Student: Here are the two sequences, with the antibody given as its heavy-chain and light-chain variable domains.
Target, DUF2513 domain-containing protein from Pseudomonas: MRRDNELIFRVLSCIESGLDPLGSSYSEILQQLEHDYGVSGDCERVGDLQKSLEYQLEVLEDAAFVKKYSAHYDSPDKIFYRLMWSGHEYLDDKRKSCA
Starting antibody: VH: QVQLQESGPGLVKPSETLSLTCTVSGGSIIEGNHYSGWIRQPPGKGLEWIGSIDENGTTYYNPSLKSRVTISVDTSKNQFSLKMNSMTAADTAVYYCARGKISYISLSRPGKDGHLVYWGQGTLVTVSS VL: QSALTQPPSVSGAPGQRVAISCTGSSAKIGASNYVHWYQQLPRTAPKLLIYGSSRRVSGVPDRFSGSQSGTSASLVITGLQPEDEADYFCQSYDSSLGVWVFGTGTKVTVL

Here is the predicted structure of the unmutated complex.
Amino acid sequence: MRRDNELIFRVLSCIESGLDPLGSSYSEILQQLEHDYGVSGDCERVGDLQKSLEYQLEVLEDAAFVKKYSAHYDSPDKIFYRLMWSGHEYLDDKRKSCA
Amino acid sequence: QVQLQESGPGLVKPSETLSLTCTVSGGSIIEGNHYSGWIRQPPGKGLEWIGSIDENGTTYYNPSLKSRVTISVDTSKNQFSLKMNSMTAADTAVYYCARGKISYISLSRPGKDGHLVYWGQGTLVTVSS
Amino acid sequence: QSALTQPPSVSGAPGQRVAISCTGSSAKIGASNYVHWYQQLPRTAPKLLIYGSSRRVSGVPDRFSGSQSGTSASLVITGLQPEDEADYFCQSYDSSLGVWVFGTGTKVTVL
């Protein structure tokens, strides 16, 4: 798999807009992307989206764009991603480019 | 915790200018990713967005009100303000100040989607001769 | 400027399910927009309930849920409680005009 700049932008924007101090949960991010990509209710397409999302989140965490918070026996509702400084700078830069 | 408080006159004469101020405490008015805005609600009716101002000072106005509305910021006082000219009886409403967070949807379609997180208590403005 | 369309009222008995629709043009509700929901108790300011079409504000009971499909959004209240009696407004960003628009409002009555 490769980095997906559109998916990364949507993921980071979702986390930035969140009102929870820990950021956004995996479940919230996935649900918003299902809406954005129009795949709700299509199990195969949702599965493909999940695989891509999980890859992007791993790359973003490794690059310190996001920080992951989770319990030992994780569920999607208990895994949170908070935006770090580099993630904020990425979004700010992309917004300037779109202006 | 962020709090908003409206201040200004509760009674305005027809044709006069309404001037309202919103004081923000517990947070900075120039905080990135936030909008400051004004919403009104005529008695027994729905909400109408008047306008907003972003962290860069860019203003956005309801087209139906744009000709008579000005929104401004005073960063030294952590306040934002509404001026609305040529008031009529139809402008009688509860006026709310609010602050919201920005949400961008995609790289290819820049837009400032926002949701209003913090609201003032509202101030009733009556326009009466 | 046109508002988003909501039913004027819905009602249900305690414990029942009610749904509030919010509809508009594709410029107001579509792939480029999220729908946000506000609860307004009598003589109080609106309070953000749902944002990003389906995300609950911390402290909002999970009996409140939001969704969006096509040019429509929905707020659903399951297990209706007396304290849910309020006015509910949807809101979006009209991407064609660059403005925020509110729905016409829905009064929820608990029987």
Which part of the target does the antibody face?

Tutor: A mostly helical surface. Target residues N5, E6, F9, R10, S13, C14, E16 and S17 lead into a loop at G18, L19 and D20. Beside them lie S24, E28, Q31, Q32, H35 and D36, then K94, R95, C98 and A99 near the C-terminus. So acids, bases, polar groups and a few nonpolar side chains sit close together. Numbering is sequential along each chain. The structures and the binding outcomes we discuss are all computed; none is measured.

Student: The first candidate carries a light-chain mutation in the framework, Y to F at position 51. How does it fare?

Tutor: It is inferior by the score, so the template stays as it is. The template's Y51 lies against target G18 and L19, and its side chain hydrogen-bonds to the backbone of L19. F keeps the ring but loses the hydroxyl, so losing that polar contact probably contributes. The model gives F51 no reliable placement.

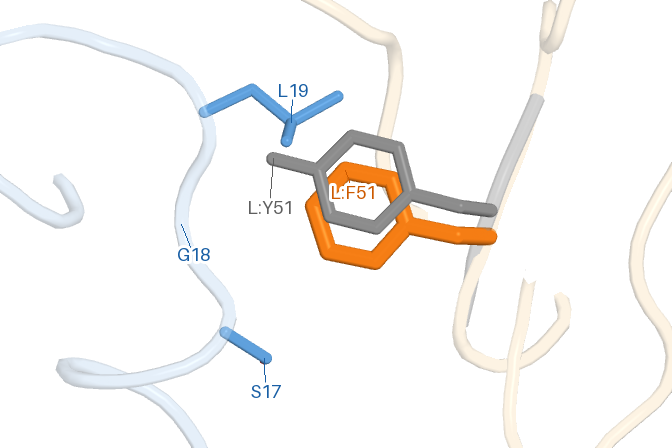
Light-chain Y to F at position 51, with the old side chain in gray, the new one in orange and target residues S17, G18 and L19 in blue. The close-ups each come from a single predicted structure, whose polar contacts are dashed; the text goes by what most predictions agree on, which may be fewer bonds.

Student: Next, heavy-chain Y to E at position 104, in CDR-H3. Is a negative charge useful there?

Tutor: The mutation is computed to be unfavorable, and Y104 stays. That tyrosine rests on target F9 and R95. E might have been expected to attract R95, but it is a poor match for nonpolar F9, which may outweigh any such benefit. The position of E104 is itself uncertain in the model.

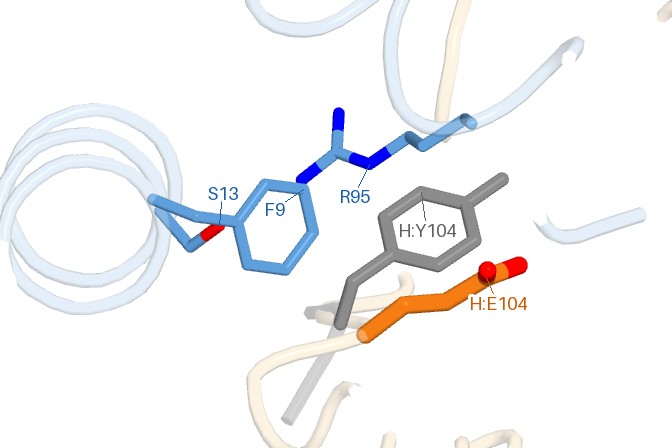
Heavy-chain Y to E at position 104, drawn with target residues F9, S13 and R95.

Student: Now two mutations together: heavy-chain N to G at position 33 in CDR-H1, and light-chain S to T at position 53 in CDR-L2.

Tutor: Predicted affinity rises, and both mutations enter the template. The contacts do not make this obvious. N33 hydrogen-bonds to target E16 and R95 in the starting model, while G33 only grazes R95. T53 makes slight contact with H35, where S53 has no steady partner. Elsewhere, heavy-chain H115 gains a hydrogen bond to the backbone of S17. Because the two changes arrive together, neither can be given the credit.

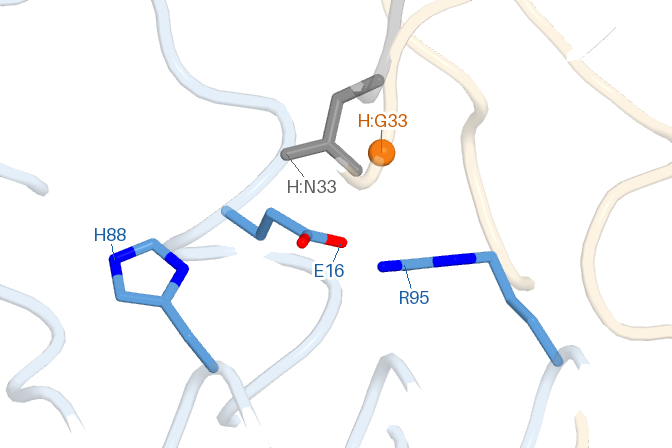
Heavy-chain N to G at position 33, drawn with target residues E16, H88 and R95.

Student: On that new template, what does light-chain R to Y at position 55, in CDR-L2, do?

Tutor: The modelled interaction gets much weaker, so R55 is kept. The arginine side chain hydrogen-bonds to the backbone of target C14 and to S17 and S24, and it also lies against Q32. Y is aromatic and uncharged, and probably cannot replace that set of polar contacts. No dependable pose emerges for Y55.

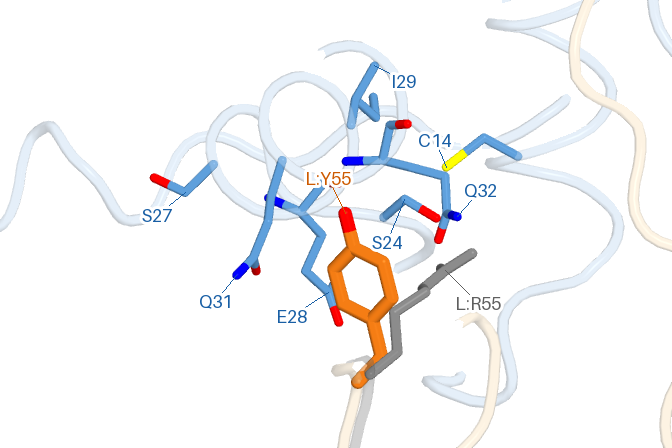
Light-chain R to Y at position 55, laid onto the earlier design's pose, with target residues C14, S24, S27, E28, I29, Q31 and Q32.

Student: And heavy-chain G to W at position 32, in CDR-H1?

Tutor: This candidate is expected to be a far weaker binder, and the template keeps G32. The glycine makes only marginal contact with target R95. Swapping the smallest residue for the largest likely asks for more room than this spot offers, though W32 is not placed with confidence.

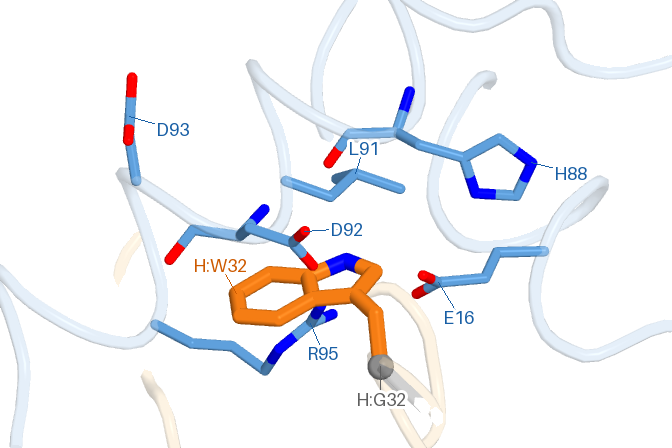
Heavy-chain G to W at position 32, laid onto the earlier design's pose, with target residues E16, H88, L91, D92, D93 and R95.

Student: Heavy-chain I to N at position 102 swaps a nonpolar side chain for a polar one in CDR-H3. What follows?

Tutor: Predicted affinity is essentially unchanged, and the template keeps I102. The isoleucine has only a light touch on target S17; N102 has the same, plus an equally light one on R95. With so little contact either way, the side chain's polarity probably matters little here.

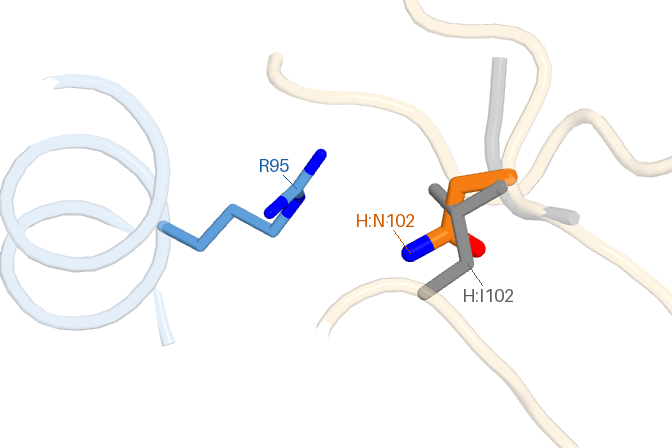
Heavy-chain I to N at position 102, drawn with target residue R95.

Student: Back to light-chain position 51, this time Y to R.

Tutor: It is far inferior by the score, and Y51 remains. As before, the tyrosine covers target G18 and L19 and bonds to the L19 backbone. R brings a positive charge up against nonpolar L19 and gives up the aromatic ring, a likely mismatch. R51 has no trustworthy position in the model.

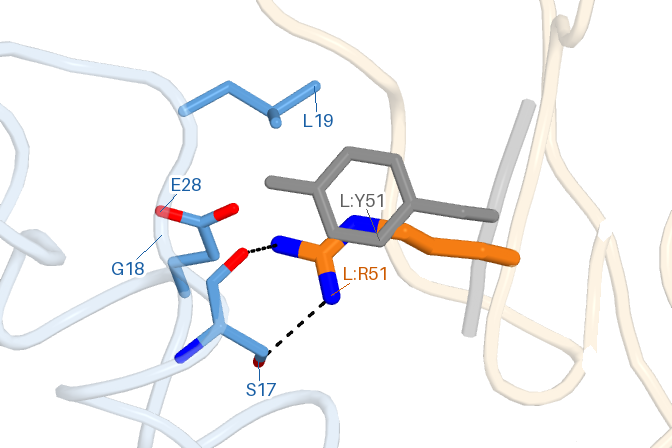
Light-chain Y to R at position 51, drawn with target residues S17, G18, L19 and E28.

Student: Another pair: heavy-chain S to I at position 106 in CDR-H3, with light-chain Y to F at position 34 in CDR-L1.

Tutor: Together they are computed to be strongly unfavorable, and neither is carried forward. S106 sits lightly near target E6, F9 and R10, two of which are charged. Y34 lies against Q32, H35 and D36 and hydrogen-bonds to D36. Both mutations remove a hydroxyl from polar surroundings, which may be the common problem, but this candidate cannot show how much each one costs.

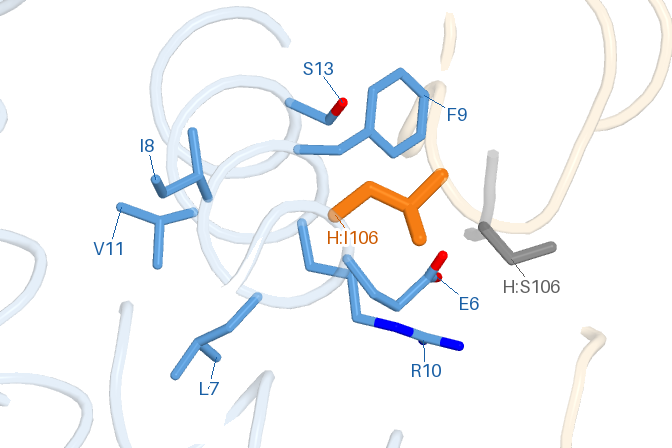
Heavy-chain S to I at position 106, laid onto the earlier design's pose, with target residues E6, L7, I8, F9, R10, V11 and S13.

Student: Heavy-chain position 104 again, now Y to I. Does the ring matter?

Tutor: By the score this candidate and the template are about level, so Y104 is retained. I104 still lies against target F9 and R95 and also reaches C98. Set beside the weaker result for E, this suggests that the position needs a nonpolar surface more than an aromatic ring.

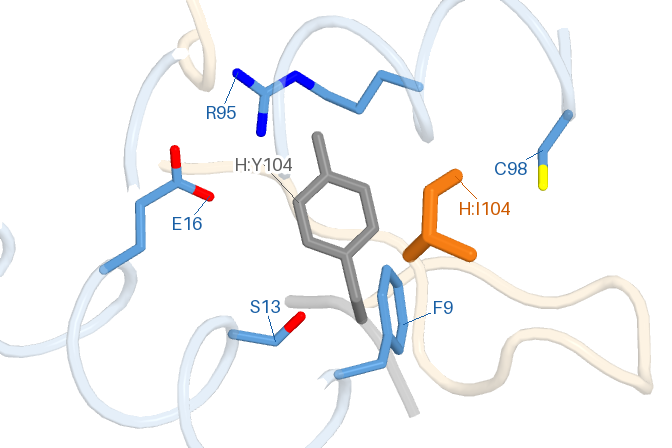
Heavy-chain Y to I at position 104, drawn with target residues F9, S13, E16, R95 and C98.

Student: Heavy-chain S to F at position 106, this time on its own?

Tutor: The modelled interaction weakens greatly, and S106 stays. The serine's neighbors are still target E6, F9 and R10. A large nonpolar ring probably suits the two charged residues badly, even with F9 nearby. This result stands alone, so here the loss does belong to position 106, although F106 has no clear pose.

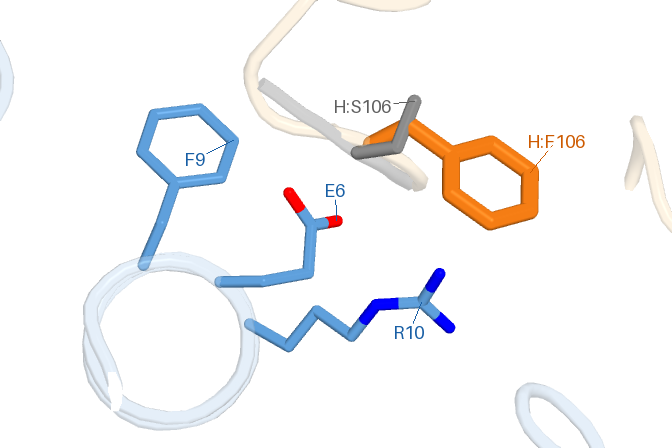
Heavy-chain S to F at position 106, drawn with target residues E6, F9 and R10.

Student: What about a smaller replacement at heavy-chain position 32, G to V?

Tutor: Predicted affinity falls sharply, and G32 is kept. V is far smaller than W, yet it fares badly too. Next to target R95, then, even a modest side chain may be too much. The contacts themselves are too slight to prove it, and V32 is not confidently placed.

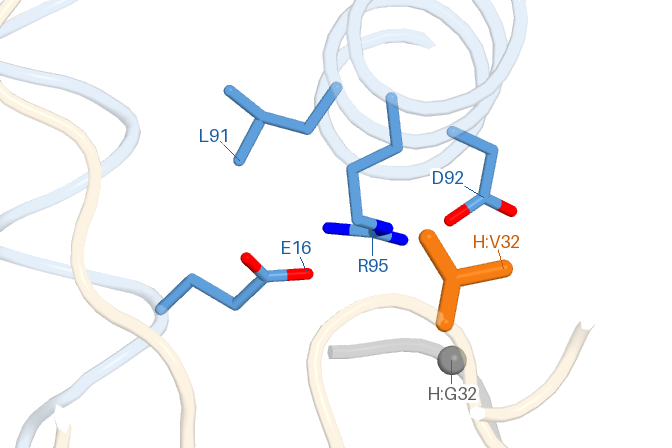
Heavy-chain G to V at position 32, laid onto the earlier design's pose, with target residues E16, L91, D92 and R95.

Student: Light-chain G to P at position 52, in CDR-L2?

Tutor: This is expected to be a much weaker binder, so the template holds on to G52. The glycine's backbone hydrogen-bonds to target Q32. Proline is far more rigid than glycine, so it may disturb the local backbone and that bond with it. The model settles on no clear arrangement for P52.

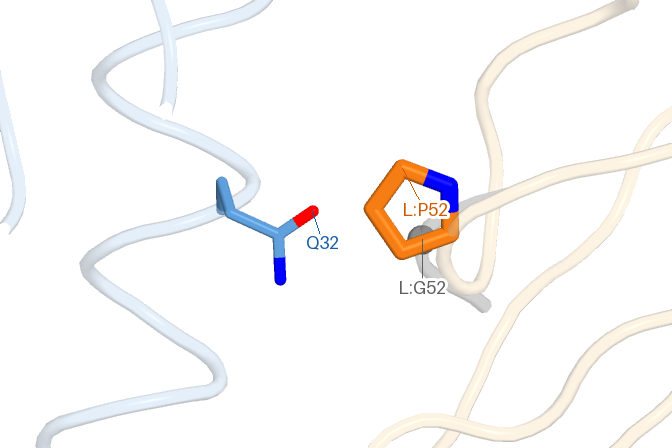
Light-chain G to P at position 52, drawn with target residue Q32.

Student: Heavy-chain L to G at position 107, in CDR-H3, strips away a whole side chain. The result?

Tutor: Far inferior by the score; L107 stays. Its side chain lies against target F9 and K94, while its backbone hydrogen-bonds to E6. G has no side chain to cover F9, and that lost nonpolar contact is the likeliest cost. Where G107 ends up is unclear.

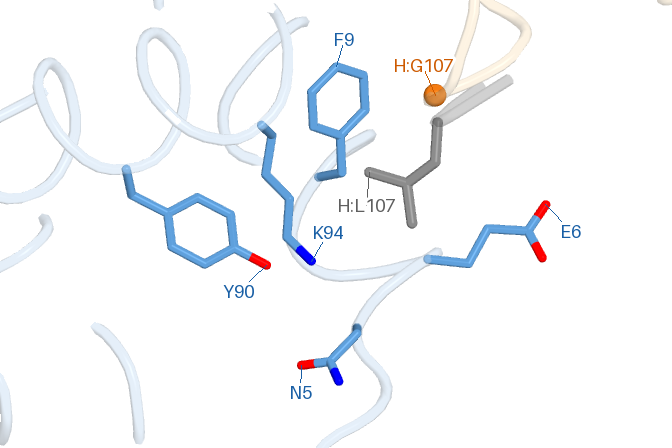
Heavy-chain L to G at position 107, drawn with target residues N5, E6, F9, Y90 and K94.

Student: Light-chain position 55 once more, R to M. It is long and flexible, but uncharged.

Tutor: The mutation is computed to be unfavorable, though not as severely as Y, and R55 remains. M cannot reproduce the arginine's hydrogen bonds to the target's C14 backbone, S17 and S24. Length without polarity or charge therefore seems insufficient, with the caveat that M55 lacks a dependable pose.

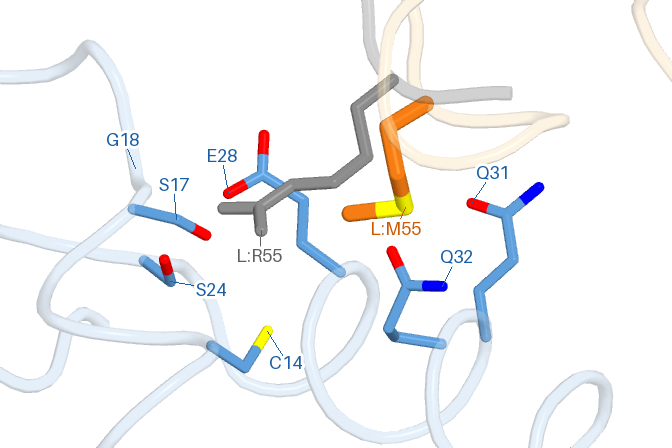
Light-chain R to M at position 55, drawn with target residues C14, S17, G18, S24, E28, Q31 and Q32.

Student: Light-chain S to V at position 54, also in CDR-L2?

Tutor: The modelled interaction gets stronger, and V54 joins the template. S54 merely brushes target Q31. V54 lies against Q31, Q32 and H35, and its backbone hydrogen-bonds to Q31. Neighboring T53 now rests on H35 as well. The larger nonpolar side chain probably helps by covering more surface. The Y51 bond to the L19 backbone disappears from this model, so the gain does not seem to rely on it.

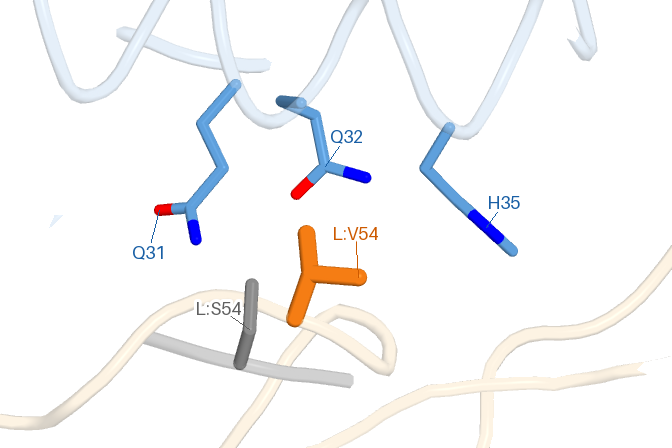
Light-chain S to V at position 54, drawn with target residues Q31, Q32 and H35.

Student: With V54 in place, heavy-chain H to M at position 115, in CDR-H3?

Tutor: It is superior by the score, and M115 is carried forward. H115 touches target S17 and hydrogen-bonds to its backbone; M115 gives that up and lies against L19 instead. A nonpolar side chain facing a nonpolar leucine is a plausible reason. The model also shows heavy-chain S108 bonding to E6 and the Y51 bond to L19 restored, while light-chain V57 loses its contact with L19.

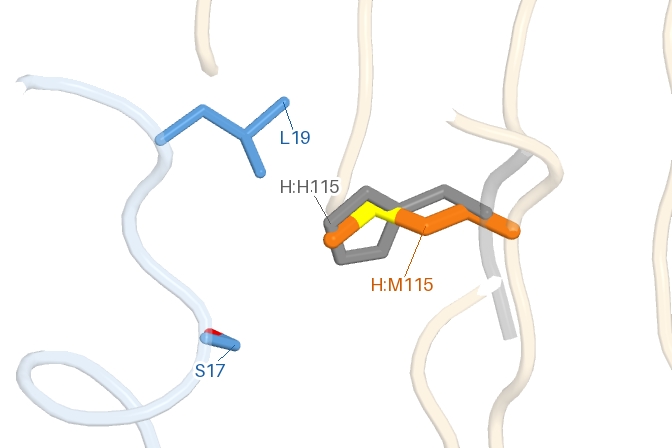
Heavy-chain H to M at position 115, drawn with target residues S17 and L19.

Student: One more pair: heavy-chain L to I at position 107 and light-chain R to N at position 55.

Tutor: The pair is expected to be a far weaker binder, and the template is unchanged. L107 touches target N5, F9 and K94, with its backbone bonded to E6. R55 bonds to the C14 backbone and S24, forms a salt bridge with E28 and lies against Q32. N is shorter and uncharged, so it cannot keep that salt bridge. I is still nonpolar, and its share of the loss remains unknown.

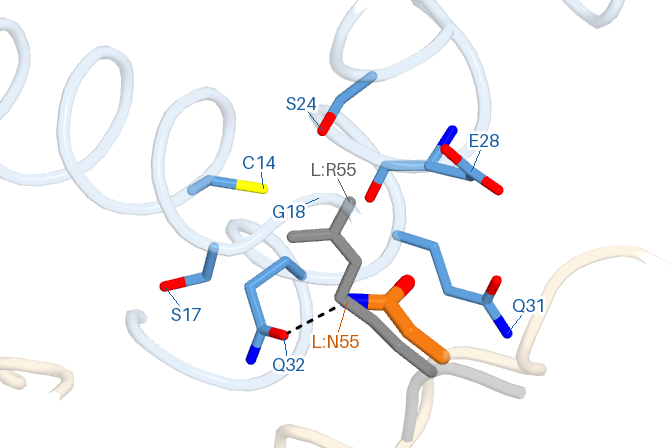
Light-chain R to N at position 55, drawn with target residues C14, S17, G18, S24, E28, Q31 and Q32.

Student: So which design comes out on top?

Tutor: The template that gained M115. It differs from the start by heavy-chain G33 and M115 and light-chain T53 and V54, and it is predicted to bind far better than the start, with moderate confidence in its modelled interface.
Final design: VH: QVQLQESGPGLVKPSETLSLTCTVSGGSIIEGGHYSGWIRQPPGKGLEWIGSIDENGTTYYNPSLKSRVTISVDTSKNQFSLKMNSMTAADTAVYYCARGKISYISLSRPGKDGMLVYWGQGTLVTVSS VL: QSALTQPPSVSGAPGQRVAISCTGSSAKIGASNYVHWYQQLPRTAPKLLIYGTVRRVSGVPDRFSGSQSGTSASLVITGLQPEDEADYFCQSYDSSLGVWVFGTGTKVTVL

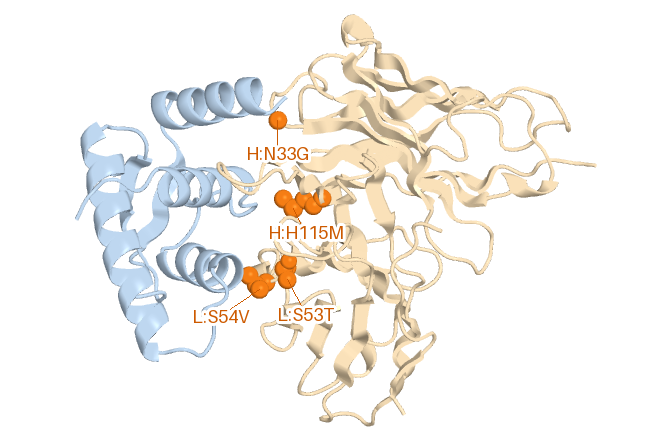
The whole final complex, with the target in pale blue, the antibody in pale orange and the side chains that differ from the start as orange spheres.

Student: What does this target want from a binder?

Tutor: The predictions favor a light-chain arginine at 55, facing the C14 backbone, S24 and E28; Y and M both score worse there, and N does so alongside another change. They favor tyrosine at light-chain 51 over F or R, beside G18 and L19. Valine at light-chain 54 suits Q31, Q32 and H35.

On the heavy chain, F9 calls for nonpolar cover: L at 107 rather than G, with I unresolved, and Y or I at 104 but not E. Methionine at 115 suits L19. Near E6 and R10, position 106 favors small, polar serine over bulky F, and probably over I, which is tried only in a pair.

Avoid side chains at heavy-chain 32 and proline at light-chain 52. Position 102 is tolerant. G33 and T53 help as a pair, with their shares unknown. Heavy-chain R109 sits near the target's R10, a like charge that no candidate tests, so it remains an open question.